Interviewer: How does a nanobody grip a site made largely of loops, where charged side chains mingle with exposed backbone and small hydrophobic patches? The target is RraA, a regulator of RNase E activity, from an unclassified Bosea.

Target: MNTQNLPSRPGPITVCAQLGDAARVMPPYLQFQTQPKRYRGRVATLSVFGGNRALDDALRNVCQDRVVVIDAQSQTLTSFFGQAQLGHALAGKVRAIVLFGAICGPSKLKEAVIPIIAMGITPRMAPSGSGTLIRHHFMTEIGPIQDEGPDNGQPGDYIVGSENGHVICKTTDYARVFGQNAL

Starting nanobody, numbered sequentially: QVQLQESGGGLVQAGGSLRLSCAVSGSINSGLDFDWYRQAPGKQRELVASLFGIDYTEYADSVKGRFTITRDNAKNTVYLQMNSLKPEDTAVYYCHAEDLKVGNPDNFDDYWGQGTQVTVSS

Here is the predicted structure of the unmutated complex.
Amino acid sequence: MNTQNLPSRPGPITVCAQLGDAARVMPPYLQFQTQPKRYRGRVATLSVFGGNRALDDALRNVCQDRVVVIDAQSQTLTSFFGQAQLGHALAGKVRAIVLFGAICGPSKLKEAVIPIIAMGITPRMAPSGSGTLIRHHFMTEIGPIQDEGPDNGQPGDYIVGSENGHVICKTTDYARVFGQNAL
Amino acid sequence: QVQLQESGGGLVQAGGSLRLSCAVSGSINSGLDFDWYRQAPGKQRELVASLFGIDYTEYADSVKGRFTITRDNAKNTVYLQMNSLKPEDTAVYYCHAEDLKVGNPDNFDDYWGQGTQVTVSS
């Protein structure tokens, strides 16, 4: 393989071209809600049920240096992600948010310094308080999306996104083709 | 366009310290992430330190505990403080920036400096 002219940090079109079927194109209804429109990184997955406390704690404490993919069950009439969640994500040093669901309060979120990608906007925020614990794996219409799992030894997913689209692949496939330094 | 200019390289004895600077100029915005890379003769370029988001830093295992990346926004400068230098740290060091807002949507390898030589003698 001739890698001398490959970019060290490719965007989604190049990832698709080089990885072929190992790259999975994420659904086009995921749209940027912020001015930053480029992101990449290892995935953390959070599934949200009922309330925001478990999400808030996870964003602040266990998602450092991750693109956090949030499974809100594709609910678009009630949001689990607003200004408070952005605050927790920033404090937790999250790279970006990819929400299978809707945001609340877009006027505040558009000024975020990290990208937020979501299905849309709703004025209804989920109740604050308790909620069900987040899982590190969930199914989507494009198949499972996985954290890097220390207990099972399997690599997690890597995601690359821009205004050209959003692509997910195994971290090991990404590193094999683009090099460990591209991570 | 953003321009990056490294400085502060030179010859230093093993165990010594150097601070590299990366001056950032041109059309600067708050959405820049920064890295330092190095390349020794005959070797591939390797990532040394990263600074992204507000203040998240990460380091290669070979330099962890000895090198520190920092940013001074008032001076538009990124630094690499290198302590306890070893002969294997000898390389050309490159500053790199990634623009999250207006950069190329399919090549995130936006801006490179020209490099500064660091030589660590035994």
């Amino acid at each position: 393989m001739n890698t001398q002219n490959l970019p060290s940090r490719p965007g989604p079109i190049t990832v698709c071209a080089q990885l072929g079927d190992a790259a999975r194109v994420m659904p086009p209804y995921l749209q940027f809600q912020t001015q930053p429109k480029r992101y990449r990184g290892r995935v953390a997955t959070l599934s949200v049920f009922g309330g925001n406390r478990a999400l808030d704690d996870a964003l602040r404490n266990v998602c450092q240096d991750r693109v956090v993919v949030i499974d809100a069950q594709s609910q678009t009439l009630t949001s689990f992600f607003g200004q408070a969640q952005l605050g927790h994500a920033l404090a937790g040093k999250v790279r970006a948010i990819v929400l299978f669901g809707a945001i609340c309060g877009p006027s505040k979120l558009k000024e975020a310094v990290i990208p937020i990608i979501a299905m849309g906007i709703t004025p209804r925020m989920a109740p604050s308080g308790s909620g069900t614990l987040i899982r590190h794996h969930f199914m989507t219409e494009i198949g499972p999306i996985q954290d890097e799992g220390p207990d099972n030894g399997q690599p997690g997913d890597y995601i690359v996104g821009s205004e050209n689209g959003h692509v997910i692949c195994k971290t090991t496939d990404y590193a094999r083709v683009f090099g460990q330094n591209a991570l | 366009q953003v321009q990056l200019q490294e400085s502060g390289g030179g010859l230093v004895q093993a165990g010594g310290s150097l601070r590299l600077s990366c001056a950032v100029s041109g059309s600067i915005n708050s959405g820049l992430d920064f890295d330092w890379y190095r390349q020794a003769p005959g070797k591939q370029r390797e990532l040394v330190a990263s600074l992204f988001g507000i203040d998240y830093t990460e380091y290669a295992d070979s330099v962890k505990g000895r090198f520190t990346i920092t940013r001074d926004n008032a001076k538009n400068t990124v630094y690499l403080q290198m302590n306890s230098l070893k002969p294997e740290d000898t390389a050309v060091y490159y500053c790199h920036a990634e623009d999250l807002k207006v950069g190329n949507p399919d090549n995130f390898d936006d801006y490179w400096g020209q490099g500064t030589q660091v030589t660590v003698s035994s």

Designer: It must match charges, satisfy hydrogen bonds and fit the surface. Every structure and outcome here is computed, not measured. Each round makes replacements in the template, the best binder so far.

Interviewer: Is Asp55Val with Pro105Gly, Asp109Pro and Asp110Ile an upgrade?

Designer: No, a large predicted downgrade, with no reliable pose. In the template, Asp55 in CDR2 forms a salt bridge with target Lys93. In CDR3, Asp110 pairs with target Arg38, Asp109 hydrogen-bonds to Ser8, and Pro105 rests against Glu163 and Asn164. Stripping charges while altering loop flexibility may be too much at once.

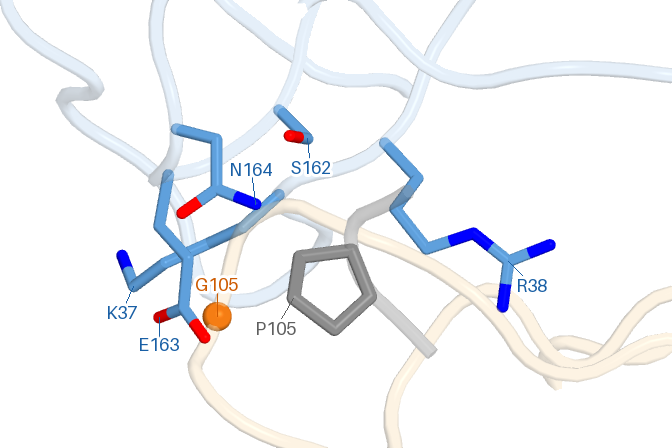
Pro105Gly overlaid on the template's pose near target Ser162, Glu163 and Asn164, with the old side chain gray, the new orange and the target blue. These views use one predicted model apiece and draw its polar contacts as dashes; the text counts only contacts that most of the models share.

Interviewer: Is Phe52Arg with Phe108Ala worth synthesizing for tighter binding?

Designer: No, predicted binding is far worse, and placement is uncertain. Phe52 in CDR2 lies against target Arg95, while Phe108 in CDR3 nestles among target Arg9, Gly11, Arg38, Arg40, Val160 and Ser162. Alanine probably leaves that space unfilled, though either replacement could be responsible.

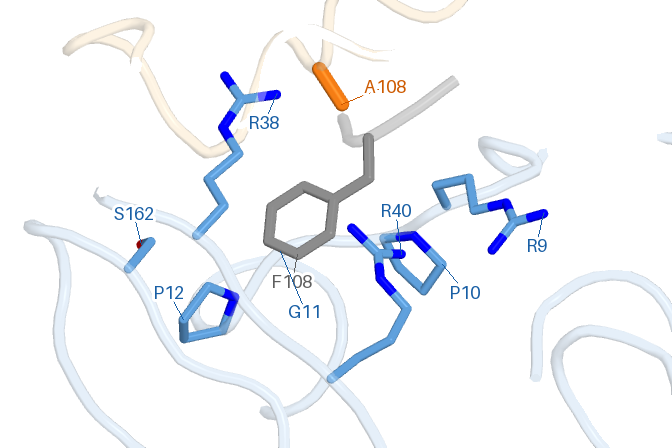
Phe108Ala near target Arg9, Gly11, Arg38 and Ser162.

Interviewer: Choose a label for Phe52Trp with Asp110Glu: beneficial, detrimental or neutral.

Designer: Strongly detrimental in the prediction. Both replacements keep their chemistry but add size, one beside target Arg95, the other at the salt bridge to Arg38. Crowding is possible, but no dependable pose emerges to show it.

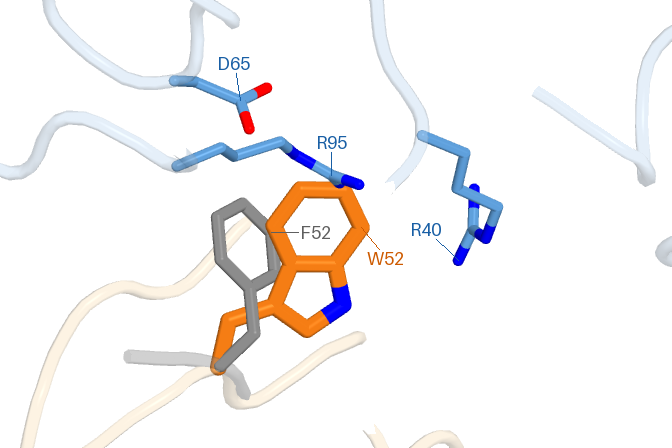
Phe52Trp overlaid on the template's pose near target Asp65 and Arg95.

Interviewer: Does Phe52Arg with Glu98Leu, Lys101Leu and Asn104Leu upgrade the template?

Designer: No, it is a steep predicted downgrade without a settled pose. The template's Glu98 bridges target Arg9 and Arg40, Lys101 touches Pro36, and Asn104 grazes Arg38. Leucine cannot pair with arginine's charge, making the loss of Glu98 a plausible culprit.

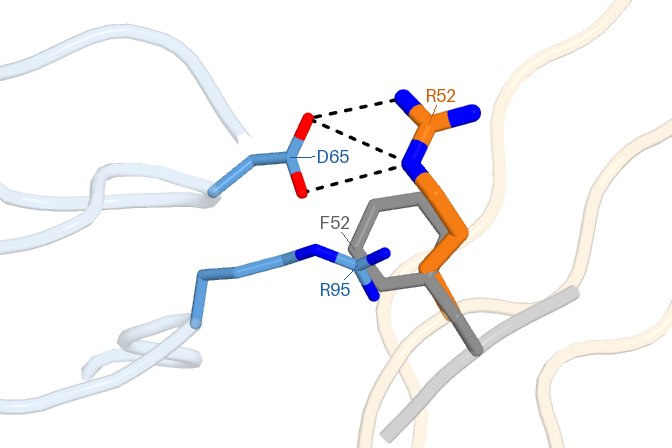
Phe52Arg near target Asp65 and Arg95.

Interviewer: Would Tyr56Leu with Asp99Val be worth making?

Designer: No, it is expected to bind much worse and cannot be placed reliably. Tyr56 spreads across target Gln64, Asp65 and Lys93, a polar patch that may suit its ring and hydroxyl better than leucine. Asp99 bonds to target Arg38 through its backbone, so valine might act indirectly, through loop shape.

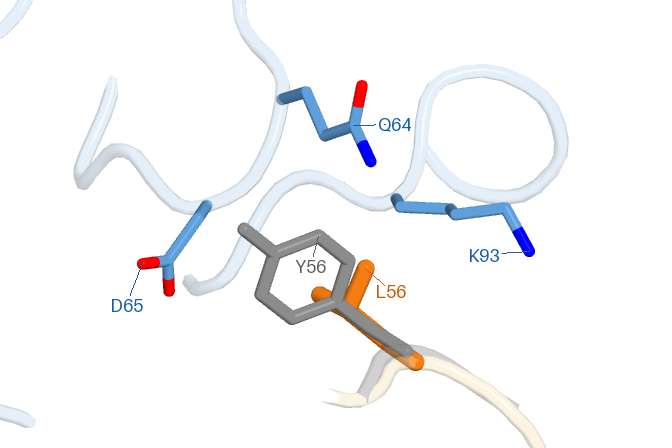
Tyr56Leu overlaid on the template's pose near target Gln64, Asp65 and Lys93.

Interviewer: Which label fits Phe52Arg with Asn107Asp?

Designer: Strongly beneficial, as predicted, and this becomes the template. Arg52 still leans on target Arg95, despite their like charges, and adds a salt bridge to Asp65. Binder Asp33 now pairs with Arg95, possibly easing the repulsion. Asp107 touches target Pro7, as asparagine did. The charge network is an appealing explanation, but neither replacement appears alone, and Arg52 also featured in two poor variants.

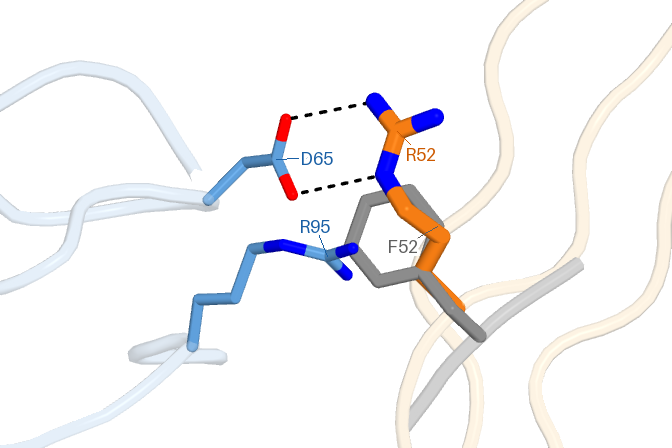
Phe52Arg beside target Asp65 and Arg95.

Interviewer: Is Gly53Thr an upgrade?

Designer: Yes, a predicted upgrade, and it carries forward. Glycine had no steady contact, and threonine only brushes target Val113. However, neighboring binder Ile54 now settles against target Lys93 and Val94, while framework Tyr37 leaves Asn181. Threonine restricts the backbone, so it may help by positioning CDR2.

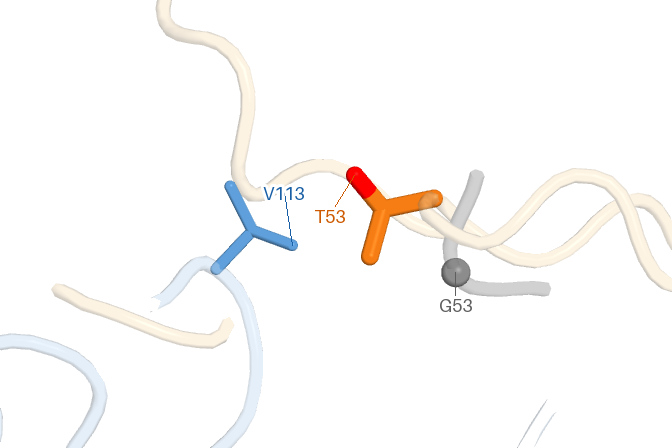
Gly53Thr near target Val113.

Interviewer: Is Ser30Arg with Asp33Leu, Asp55Asn and Asp106Ile worth synthesizing?

Designer: No, modelled binding is far worse, with no trustworthy pose. Ser30 and Asp55 make only glancing contacts in this template. But Asp33 pairs with target Arg95, and Asp106 hydrogen-bonds to Thr14 and the backbone of Ile13 and Thr14. Hydrophobic side chains cannot supply those bonds, which probably matters.

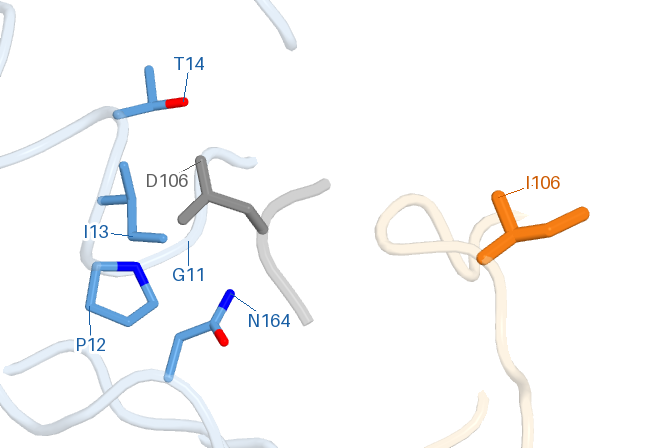
Asp106Ile overlaid on the template's pose near target Gly11, Ile13 and Thr14.

Interviewer: How would you label Ser30Lys with Gly31Tyr, Val102Asp and Asp110Gln?

Designer: Beneficial in the prediction, and all four enter the template. In CDR1, Tyr31 covers target Gln35, Pro36 and Val113, where glycine had no steady contact. Gln110 trades the salt bridge to target Arg38 for a hydrogen bond to Pro7's backbone and packing against Arg9. Lys30 and Asp102, like their predecessors, only skim the target. The framework gains contacts with target Asn5, Leu6 and Pro7, while binder Asp35 loses its bridge to Arg9. Broader packing may explain the gain, but the credit cannot be divided.

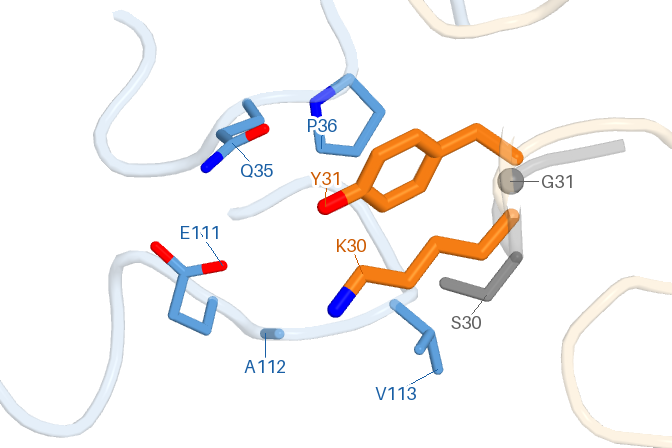
Gly31Tyr and Ser30Lys near target Gln35, Pro36, Glu111 and Val113.

Interviewer: Is Tyr56Ser with Asn104Glu, Pro105Ser and Phe108Ala an upgrade?

Designer: No, a large predicted downgrade. Ala108 keeps its backbone bond to target Arg9, but of the ring's packing partners only Arg38 remains. Ser56 retains target Lys93 but loses Gln64 and Asp65. Ser105 shifts from target Ser162, Glu163 and Asn164 to Arg38, and Glu104 has no steady contact, where asparagine bonded to Arg38. The smaller side chains seem to cover too little surface.

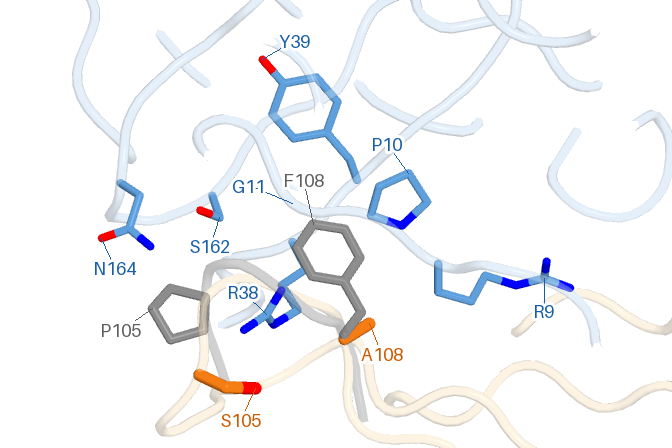
Phe108Ala and Pro105Ser near target Arg9, Arg38, Ser162 and Asn164.

Interviewer: Is Tyr56Ser with Asp102Tyr, Pro105Ser and Phe108Ala worth making?

Designer: No, it is predicted to bind far worse. Tyr102 gains a backbone bond to target Arg38, but positions 56, 105 and 108 shed the same packing as before, and binder Asp33 again loses target Arg95. Asn104 is intact here, which points toward the shared replacements.

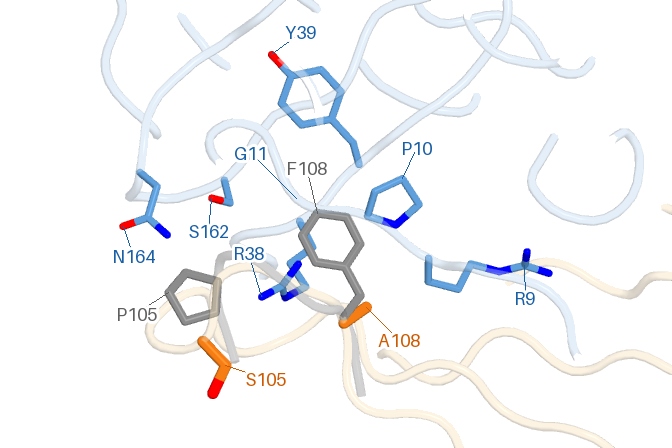
Phe108Ala and Pro105Ser beside target Gly11, Arg38 and Ser162.

Interviewer: Beneficial, detrimental or neutral: Gly103Thr?

Designer: Strongly detrimental, by prediction. Glycine bonded to target Arg38 through its backbone. Threonine instead touches Lys37, Ser162 and Glu163, hydrogen-bonding to the last. Meanwhile, binder Asn104 loses target Arg38, and Pro105 loses Ser162 and Glu163. The added side chain appears to rearrange CDR3, so new contacts can cost more than they bring.

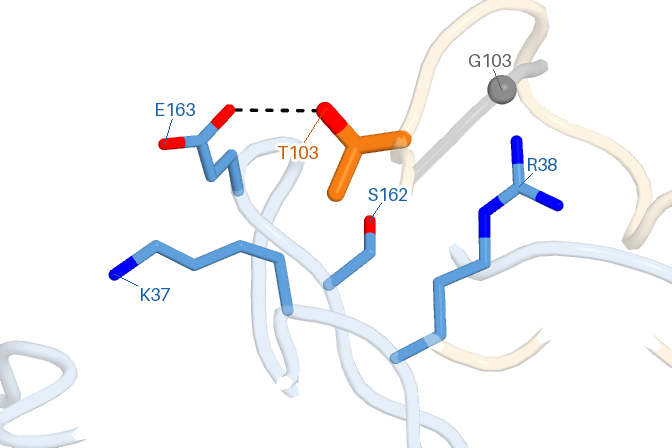
Gly103Thr near target Lys37, Arg38, Ser162 and Glu163, with the old binder overlaid on the new pose.

Interviewer: Does Arg52Phe with Ile54Gly, Gly103Ser and Gln110Asp make an upgrade?

Designer: No, the computed downgrade is large. Phe52 keeps target Arg95 but cannot bridge to Asp65, and Gly54 gives up isoleucine's packing on Leu90 and Lys93. Ser103, like threonine, swaps target Arg38 for Glu163. Asp110 regains the Arg38 salt bridge but drops Pro7 and Arg9. Several losses probably add up.

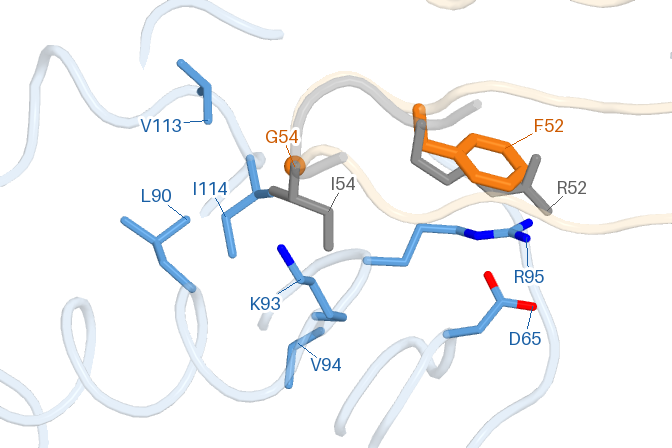
Ile54Gly and Arg52Phe near target Asp65, Leu90, Lys93 and Arg95.

Interviewer: Is Arg52Phe with Pro105Asp, Phe108Gly and Gln110Asp worth synthesizing?

Designer: No, expected binding is much worse. Positions 52 and 110 repeat the previous round's trades. Asp105 leaves the target's Ser162 to Asn164 loop for Arg38, and Gly108 keeps only its backbone bond to Arg9. Binder Asp35 regains its bridge to Arg9, which apparently cannot offset the losses.

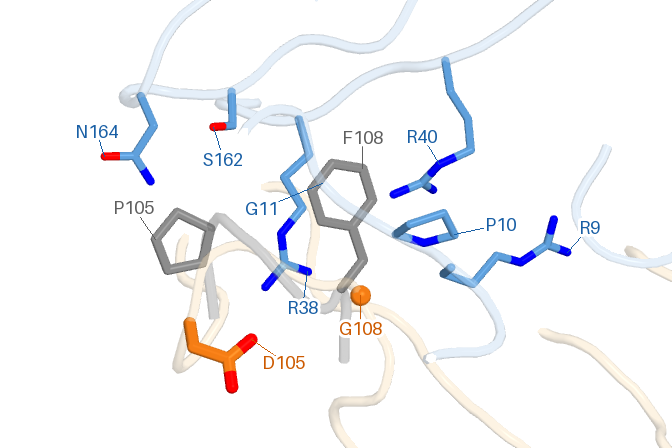
Phe108Gly and Pro105Asp near target Arg9, Arg38, Ser162 and Asn164.

Interviewer: What label suits Tyr31Leu with Leu100Glu, Asp106Leu and Asp107Ser?

Designer: Strongly detrimental in the prediction, with the pose unresolved. Tyr31 loses the ring that covered target Pro36, Leu100 had rested against Arg38, and Asp107 had only light contacts. Leucine at 106 cannot reproduce aspartate's side-chain bonds around target Thr14, a suspect shared with the Asp106Ile variant.

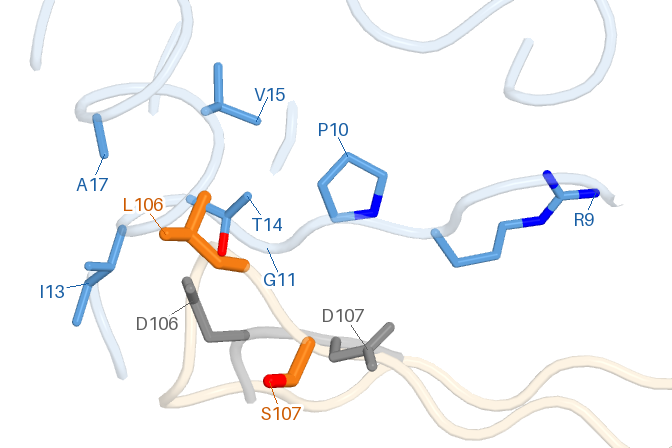
Asp106Leu and Asp107Ser overlaid on the template's pose near target Arg9, Gly11, Ile13 and Thr14.

Interviewer: Which design comes out best?

Designer: The template from round nine, carrying Ser30Lys, Gly31Tyr, Phe52Arg, Gly53Thr, Val102Asp, Asn107Asp and Asp110Gln. It is predicted to bind far better than the start, with a confidently modelled interface.

Final nanobody: QVQLQESGGGLVQAGGSLRLSCAVSGSINKYLDFDWYRQAPGKQRELVASLRTIDYTEYADSVKGRFTITRDNAKNTVYLQMNSLKPEDTAVYYCHAEDLKDGNPDDFDQYWGQGTQVTVSS

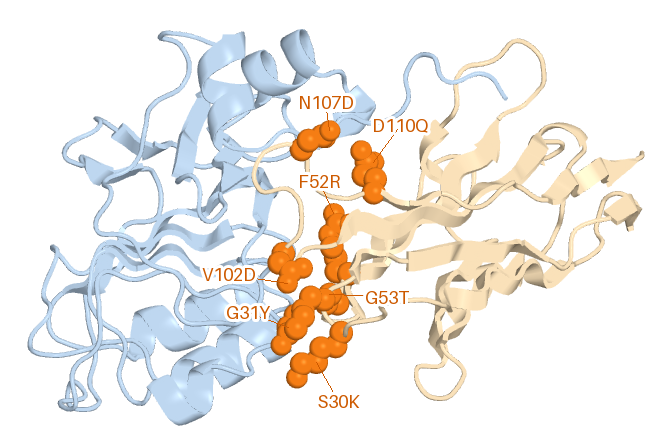
The final complex, target pale blue and binder pale orange, with side chains that differ from the start as orange spheres.

Interviewer: What does this target want from a binder?

Designer: The predictions favor a CDR3 that combines backbone bonds with well-placed side chains: aromatic Phe108 between target Arg9, Arg38 and Val160, acidic Glu98 facing Arg9 and Arg40, Asp106 at Thr14, Pro105 against Glu163 and Asn164, and polar Gln110 near Pro7. Elsewhere, they favor tyrosines at 31 and 56, hydrophobic Ile54 beside Thr53, and Arg52 and Asp33 pairing with target Asp65 and Arg95.

They discourage adding a side chain at 103, shrinking the aromatics, or making the acids at 33, 98 and 106 hydrophobic. Only Gly53Thr and Gly103Thr appear alone, so the other preferences are inferred from combinations.